A glycine, with no side chain to offer, sat in a loop of the site we are looking at, on a surface otherwise rich in acidic residues. It belonged to our target, a HicB-like antitoxin domain-containing protein from Rhodospirillales.

Here was the target: MHCTYPAVIETDDEGGFSAYFPDLPGCAAAGETVEACYADAGPALALHLRGMIADGEPLPPATTLHAVTPDPDVRVAAVLLVSADVSGKRTRINVTMDSAVLAAIDAVTTNRSAFLADAAMEALKRRSSA

And here was the starting minibinder, 76 residues long: MEEVIEMLKILGFSDEEIKAFEKHVEELIEKNIDPERIAGKAYKLLKKLKKNKDISEDLWEELLYYHRRFFYKLAR

Backbone model:
Amino acid sequence: MHCTYPAVIETDDEGGFSAYFPDLPGCAAAGETVEACYADAGPALALHLRGMIADGEPLPPATTLHAVTPDPDVRVAAVLLVSADVSGKRTRINVTMDSAVLAAIDAVTTNRSAFLADAAMEALKRRSSA
Amino acid sequence: MEEVIEMLKILGFSDEEIKAFEKHVEELIEKNIDPERIAGKAYKLLKKLKKNKDISEDLWEELLYYHRRFFYKLAR
């Protein structure tokens, strides 16, 4: 899933640069230069959106770039678009499983698909450490 | 904020660094800085403090998960 949101890079008397996303409060990036801050913003956006998806929060619509109007007291260094690729697209699959295992799964969850998806993610994490 | 503070302790930030971070966030809130901007300014301080530390990327990302959640709730 490819997402694009506007960001504002600002500076202040403390030095360096920070970024905020008008549509995504809490999503933040920083750097000693505008370029470093921008390079940080893509991964920050991806992490934020993954967190929202994991928490079951809907992704807000993106404000168009020209509609972004920083407050007058913001020392703007740049207003620009930031993109991130975020996993979260679900593909429907059909599987065959032992009936006793399915019964055990159904006994502990009301959402079989979510349970299986979570279990697969945990198993993949284990294999990456081996 | 409690989750963020706990993560900072786990990552080896000193009590002085943690107090400085808390004070910085409190000052931003007291100055009535727009909630959307506070996370970036707070993160900028943490990133400066991180430069002198050997922190794994996995633990840093876990900190950032709690950091973004806190400021998302603050902006509501």

The binder's third helix ran across that glycine, Gly26, and the target's strands, while its fourth met the target helix bearing Leu47 and Asp55. All structures and binding outcomes here were computed, not measured. Each mutant was built from and compared with the best design so far, which I'll call the parent.

## Mutant 1: A39Q

A39Q, compared with the parent, was predicted to reduce affinity. In the binder's third helix, Ala39 had rested against target Gly26. Glutamine added hydrogen bonds to the backbone there, but binder Tyr43, Tyr65 and Arg68 lost contacts, suggesting that the longer side chain displaced the interface.

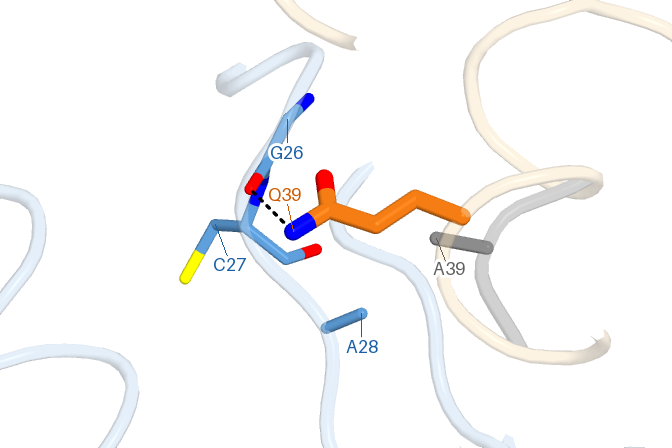
A39Q beside target Gly26, Cys27 and Ala28, with the old side chain gray, the new one orange and target residues blue. In every panel, a dashed line is a polar contact in that particular model; the text counts only contacts that most of the models share.

## Mutant 2: A39E

A39E seemed unfavorable to binding when modeled in the parent. Glutamate hydrogen-bonded to the backbone of target Gly26, yet the same contacts disappeared elsewhere, which pointed to size more than charge.

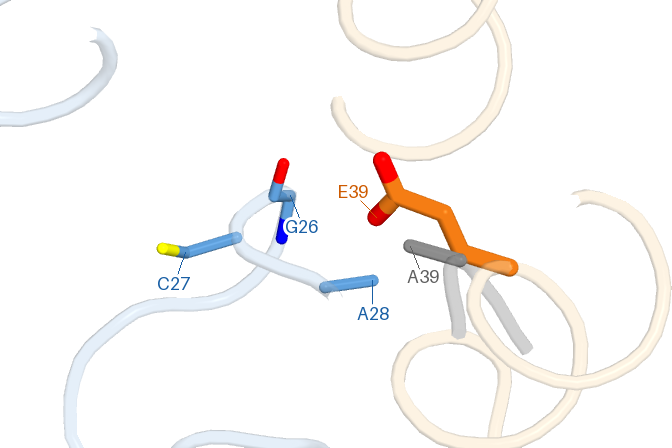
A39E beside target Gly26, Cys27 and Ala28.

## Mutant 3: F71E

Engineered into the parent, F71E loosened predicted binding. Phe71, in the binder's fourth helix, had only grazed target Gly26. Glutamate found no lasting partner, and despite gains elsewhere, binder Arg68 lost its salt bridge to target Asp55.

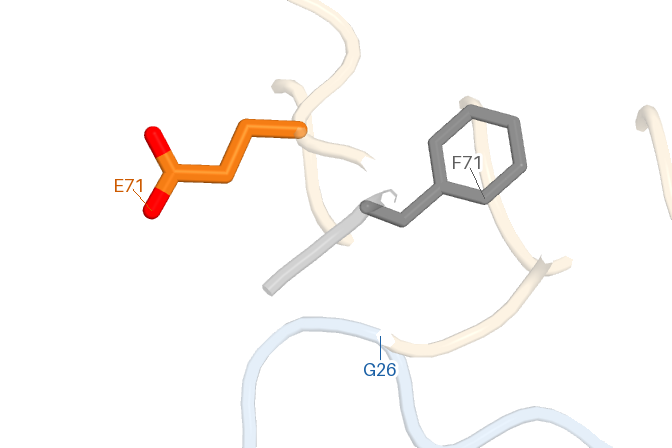
F71E near target Gly26.

## Mutant 4: A39R

The next model carried A39R, which appeared to impair binding severely. Arginine reached beyond Gly26 to Ala28 on the target, and binder Tyr43 lost its own contact with that alanine. Crowding was again the likely cause.

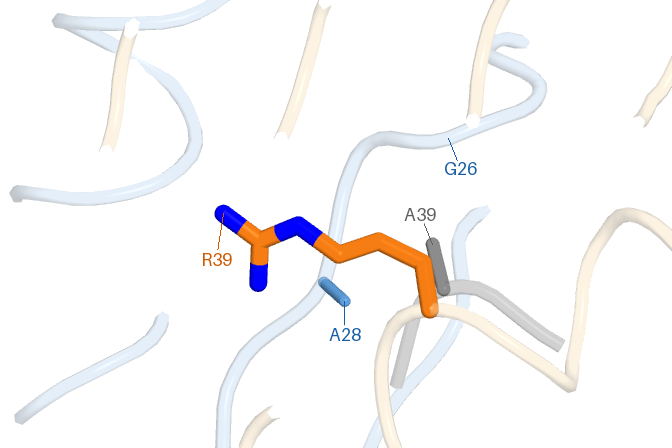
A39R with target Gly26 and Ala28.

## Mutant 5: K41E

Computationally, the binder carrying K41E bound far less favorably than the parent. Its third-helix Lys41 had formed salt bridges with target Glu10 and Asp12. Glutamate put a negative charge beside both, presumably repelling them, and binder Lys44 lost part of its hold too.

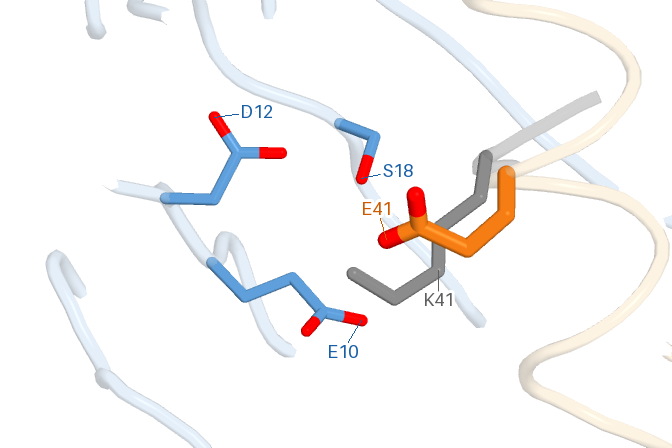
K41E facing target Glu10, Asp12 and Ser18.

## Mutant 6: A39F

In silico, the A39F mutant's affinity declined steeply. The ring lay along target Gly26, Cys27 and Ala28, at the expense of contacts from binder Tyr43, Tyr65 and Arg68. Notice that the bulkiest replacements, arginine and phenylalanine, fared worst, as you would expect in a tight space.

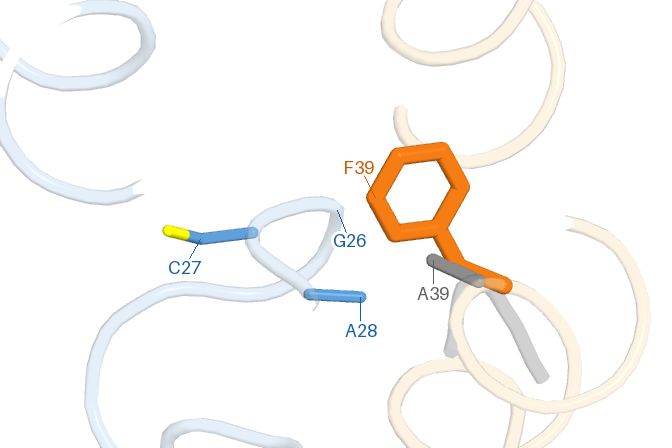
A39F alongside target Gly26, Cys27 and Ala28.

## Mutant 7: F71R

F71R was predicted to lower affinity relative to the parent. Arginine made fuller contact with target Gly26 than phenylalanine had, but binder Tyr72 came away from target Glu57. With both charges faring poorly, the position perhaps preferred a hydrophobic side chain.

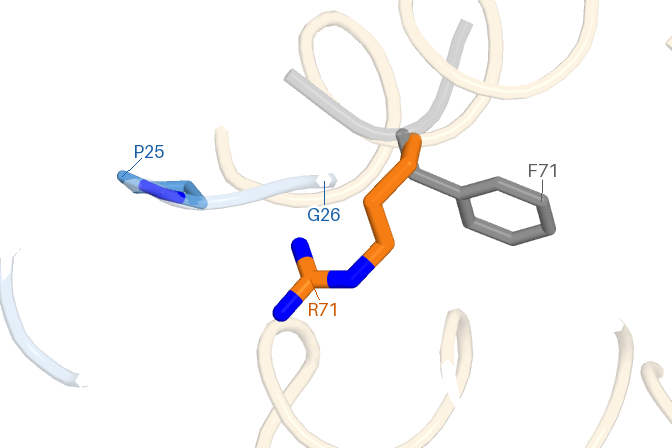
F71R near target Pro25 and Gly26.

## Mutant 8: K44M

Placed in the parent, K44M seemed detrimental to modeled binding. From the binder's third helix, Lys44 had made a salt bridge to target Asp12 and a hydrogen bond to the backbone of target Gly15. Methionine offered similar packing but neither polar bond, which probably explained the loss.

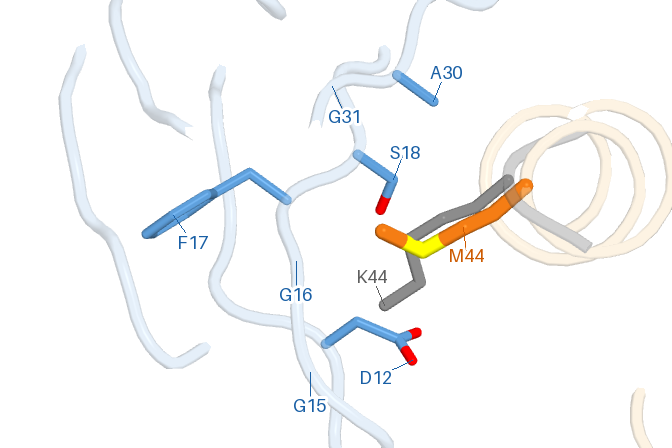
K44M among target Asp12, Gly15, Gly16, Phe17, Ser18 and Ala30.

## Mutant 9: R37K

Introducing R37K weakened predicted binding. Arg37, also in the binder's third helix, had paired with target Glu10 and Asp73. Lysine stayed against target Tyr20 and Val74 but paired with target Asp71 instead. Its single amine apparently could not stand in for arginine's broad guanidinium group.

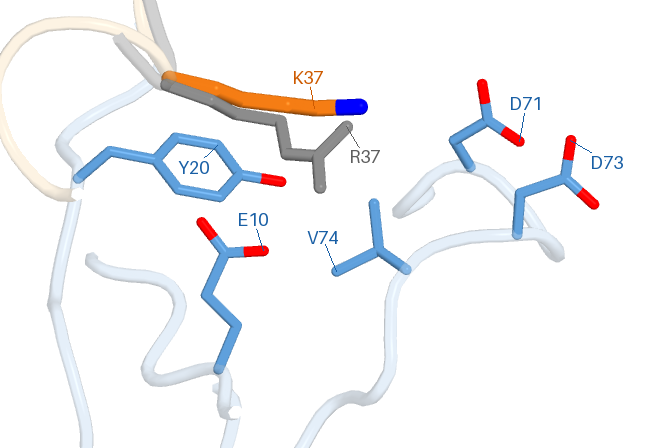
R37K with target Glu10, Tyr20, Asp71, Asp73 and Val74.

## Mutant 10: D34N

Here D34N was modeled, and it appeared to leave binding essentially unaffected. Asp34, in a binder loop, had sat near the likewise negative target Asp71. Asparagine replaced that pairing with a hydrogen bond, attractive on paper, but the starting design remained the parent.

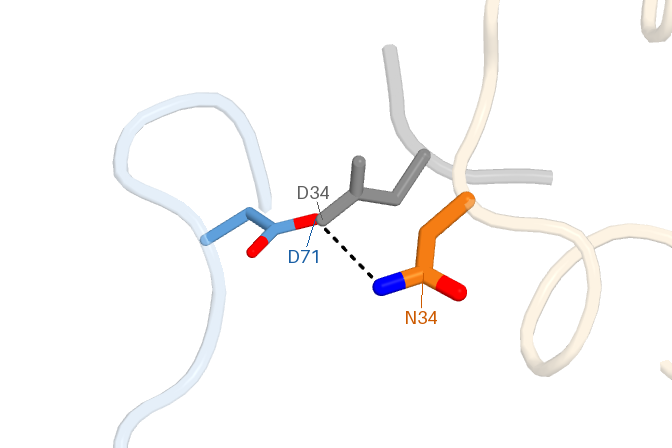
D34N beside target Asp71.

## Mutant 11: R68E

By computation, the R68E mutant bound comparably to the parent and was not kept. This fourth-helix substitution gave up a salt bridge to target Asp55 but gained a hydrogen bond to target His48, while binder Arg69 picked up target Glu57. The exchanges may have canceled out.

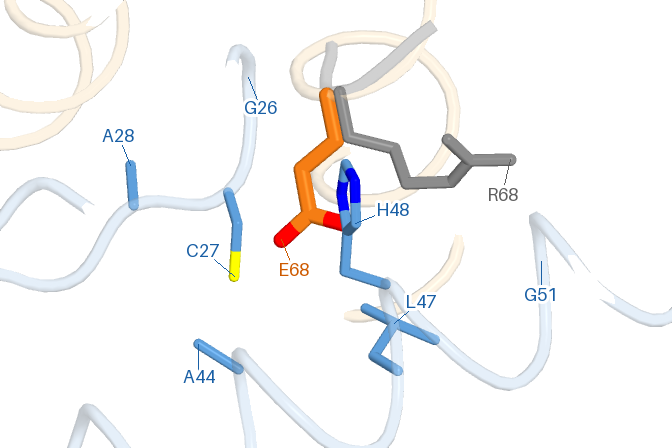
R68E among target Gly26, Cys27, Leu47, His48 and Gly51.

## Mutant 12: D34E

In silico, the D34E mutant's affinity improved, and it became the parent. The longer side chain touched target Asp71, and binder Glu36 gained contact with target Pro25. Still, like charges remained close, and binder Tyr65 lost its hydrogen bond, so the contacts did not clearly explain the gain.

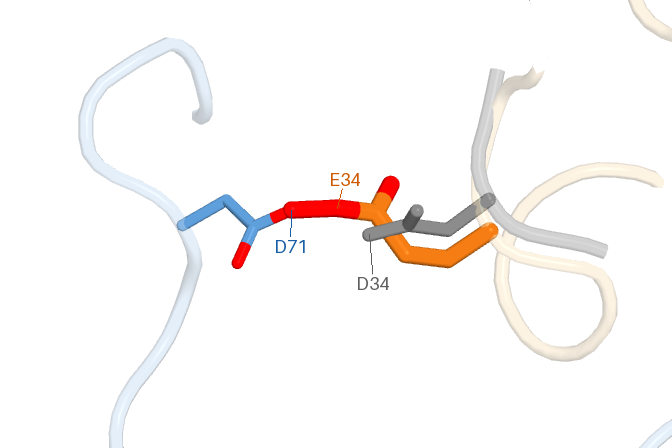
D34E beside target Asp71.

## Mutant 13: K41L

K41L, added to D34E, was predicted to enhance affinity and was carried forward. Leucine surrendered lysine's salt bridges to target Glu10 and Asp12 and merely brushed those residues. Charged groups pay a price for shedding water, so perhaps the bridges had been worth little; leucine also favors a helix.

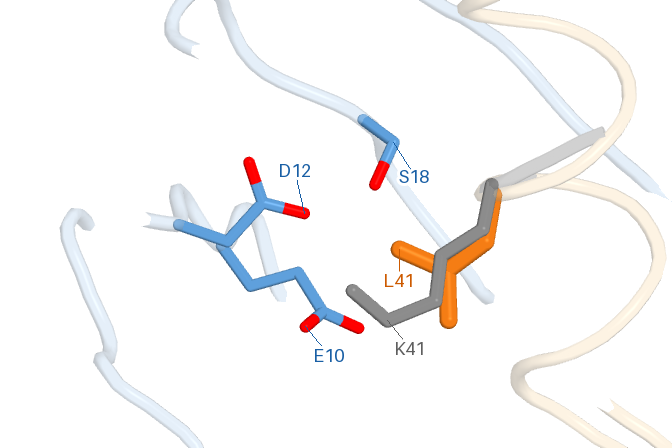
K41L near target Glu10, Asp12 and Ser18, with the old binder laid onto the new pose.

## Mutant 14: Y65M

Y65M seemed favorable to binding when modeled in this parent, and it too was retained. By then, the binder's fourth-helix Tyr65 only skimmed target Leu47, Asp55 and Arg92. Methionine settled against that leucine, plausibly because a flexible, nonpolar chain fitted it better.

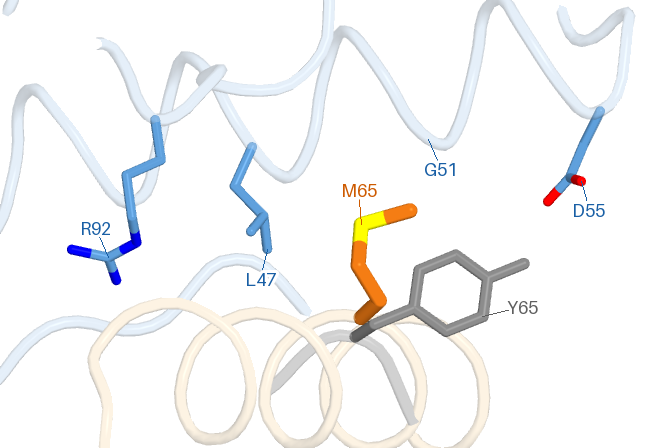
Y65M with target Leu47, Gly51, Asp55 and Arg92.

## Mutant 15: Y72E

Built into the new parent, Y72E loosened predicted binding. Tyr72, in the binder's fourth helix, had nestled against target His48, Met52 and Glu57, hydrogen-bonding to the last. Glutamate forfeited all that and was probably repelled by target Asp55 and Glu57.

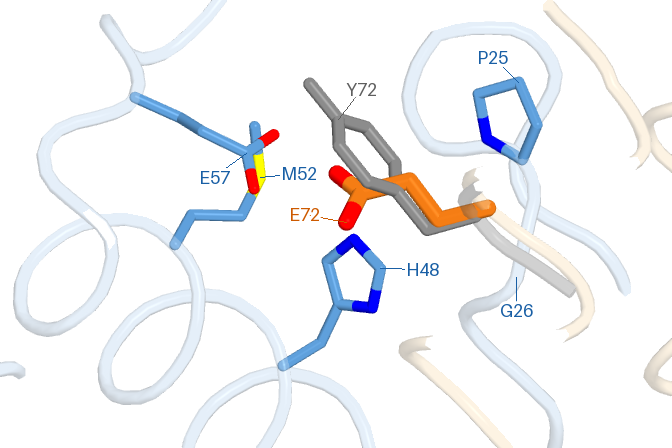
Y72E among target Pro25, Gly26, His48, Met52 and Glu57.

## Mutant 16: H67F

This time the model carried H67F, which appeared to impair binding. His67, in the binder's fourth helix, had no stable target contact, and phenylalanine scarcely reached target Gly26 and Ala28. The cost may have been indirect, since binder Lys48 lost a hydrogen bond to the backbone of target Glu14, and binder Tyr72 left target His48.

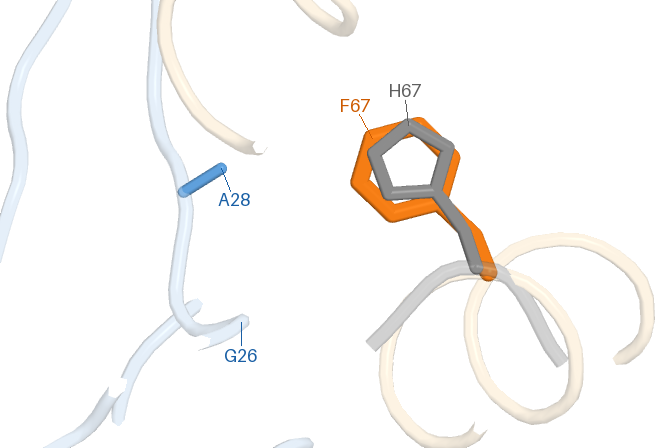
H67F near target Gly26 and Ala28.

## Mutant 17: E3K

Computationally, the binder with E3K bound about as well as the parent, which stayed in place. Neither side chain at this first-helix position engaged the target steadily, so the charge reversal presumably had little to act on.

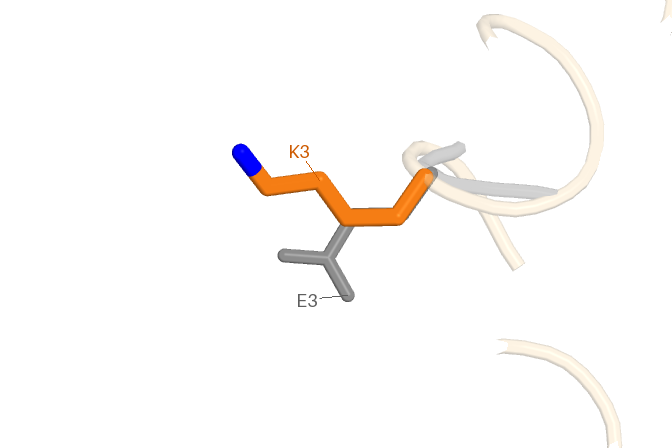
E3K, with no target residue close enough to be drawn.

## Mutant 18: R37L

In silico, the R37L mutant's affinity fell far below the parent's. Leucine still touched target Tyr20 but lost the salt bridge to target Glu10 and the contact with target Val74. Lysine had lost that bridge too, suggesting that arginine's reach and charge both mattered.

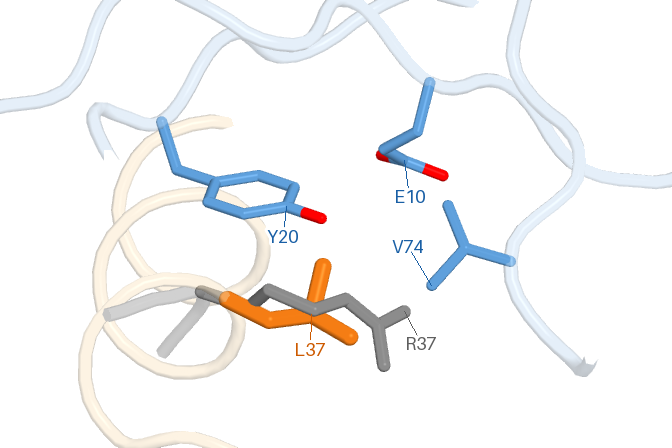
R37L with target Glu10, Tyr20 and Val74.

## The design and the site

The best design combined D34E, K41L and Y65M. It was predicted to bind far better than the start, with a confidently modeled interface.

Here was its sequence: MEEVIEMLKILGFSDEEIKAFEKHVEELIEKNIEPERIAGLAYKLLKKLKKNKDISEDLWEELLMYHRRFFYKLAR

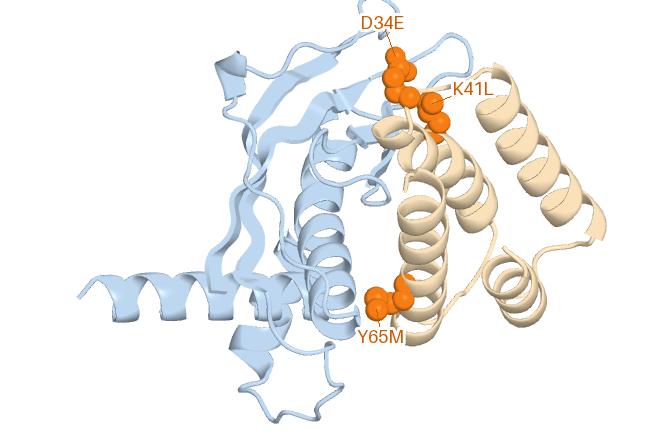
The whole final complex, with the target pale blue, the binder pale orange and the D34E, K41L and Y65M side chains as orange spheres.

So what did this target want? On the binder's third helix, the predictions favored Arg37 and Lys44, which combined packing with salt bridges to target Glu10 and Asp12, and a small alanine at 39 against target Gly26. Binder Tyr43, Lys47 and Lys51 also supported the interface but were never varied. On the fourth helix, the models favored methionine at 65 against target Leu47, and keeping His67, Phe71 and Tyr72, while position 68 tolerated either charge. In the binder's loop, glutamate did best at 34, for unclear reasons.

The predictions argued against bulk at binder position 39, charge at 71, and acids at 41 or 72, where they faced the target's own. Yet an acidic surface did not call for positive charge everywhere: at binder position 41, the models preferred a neutral leucine.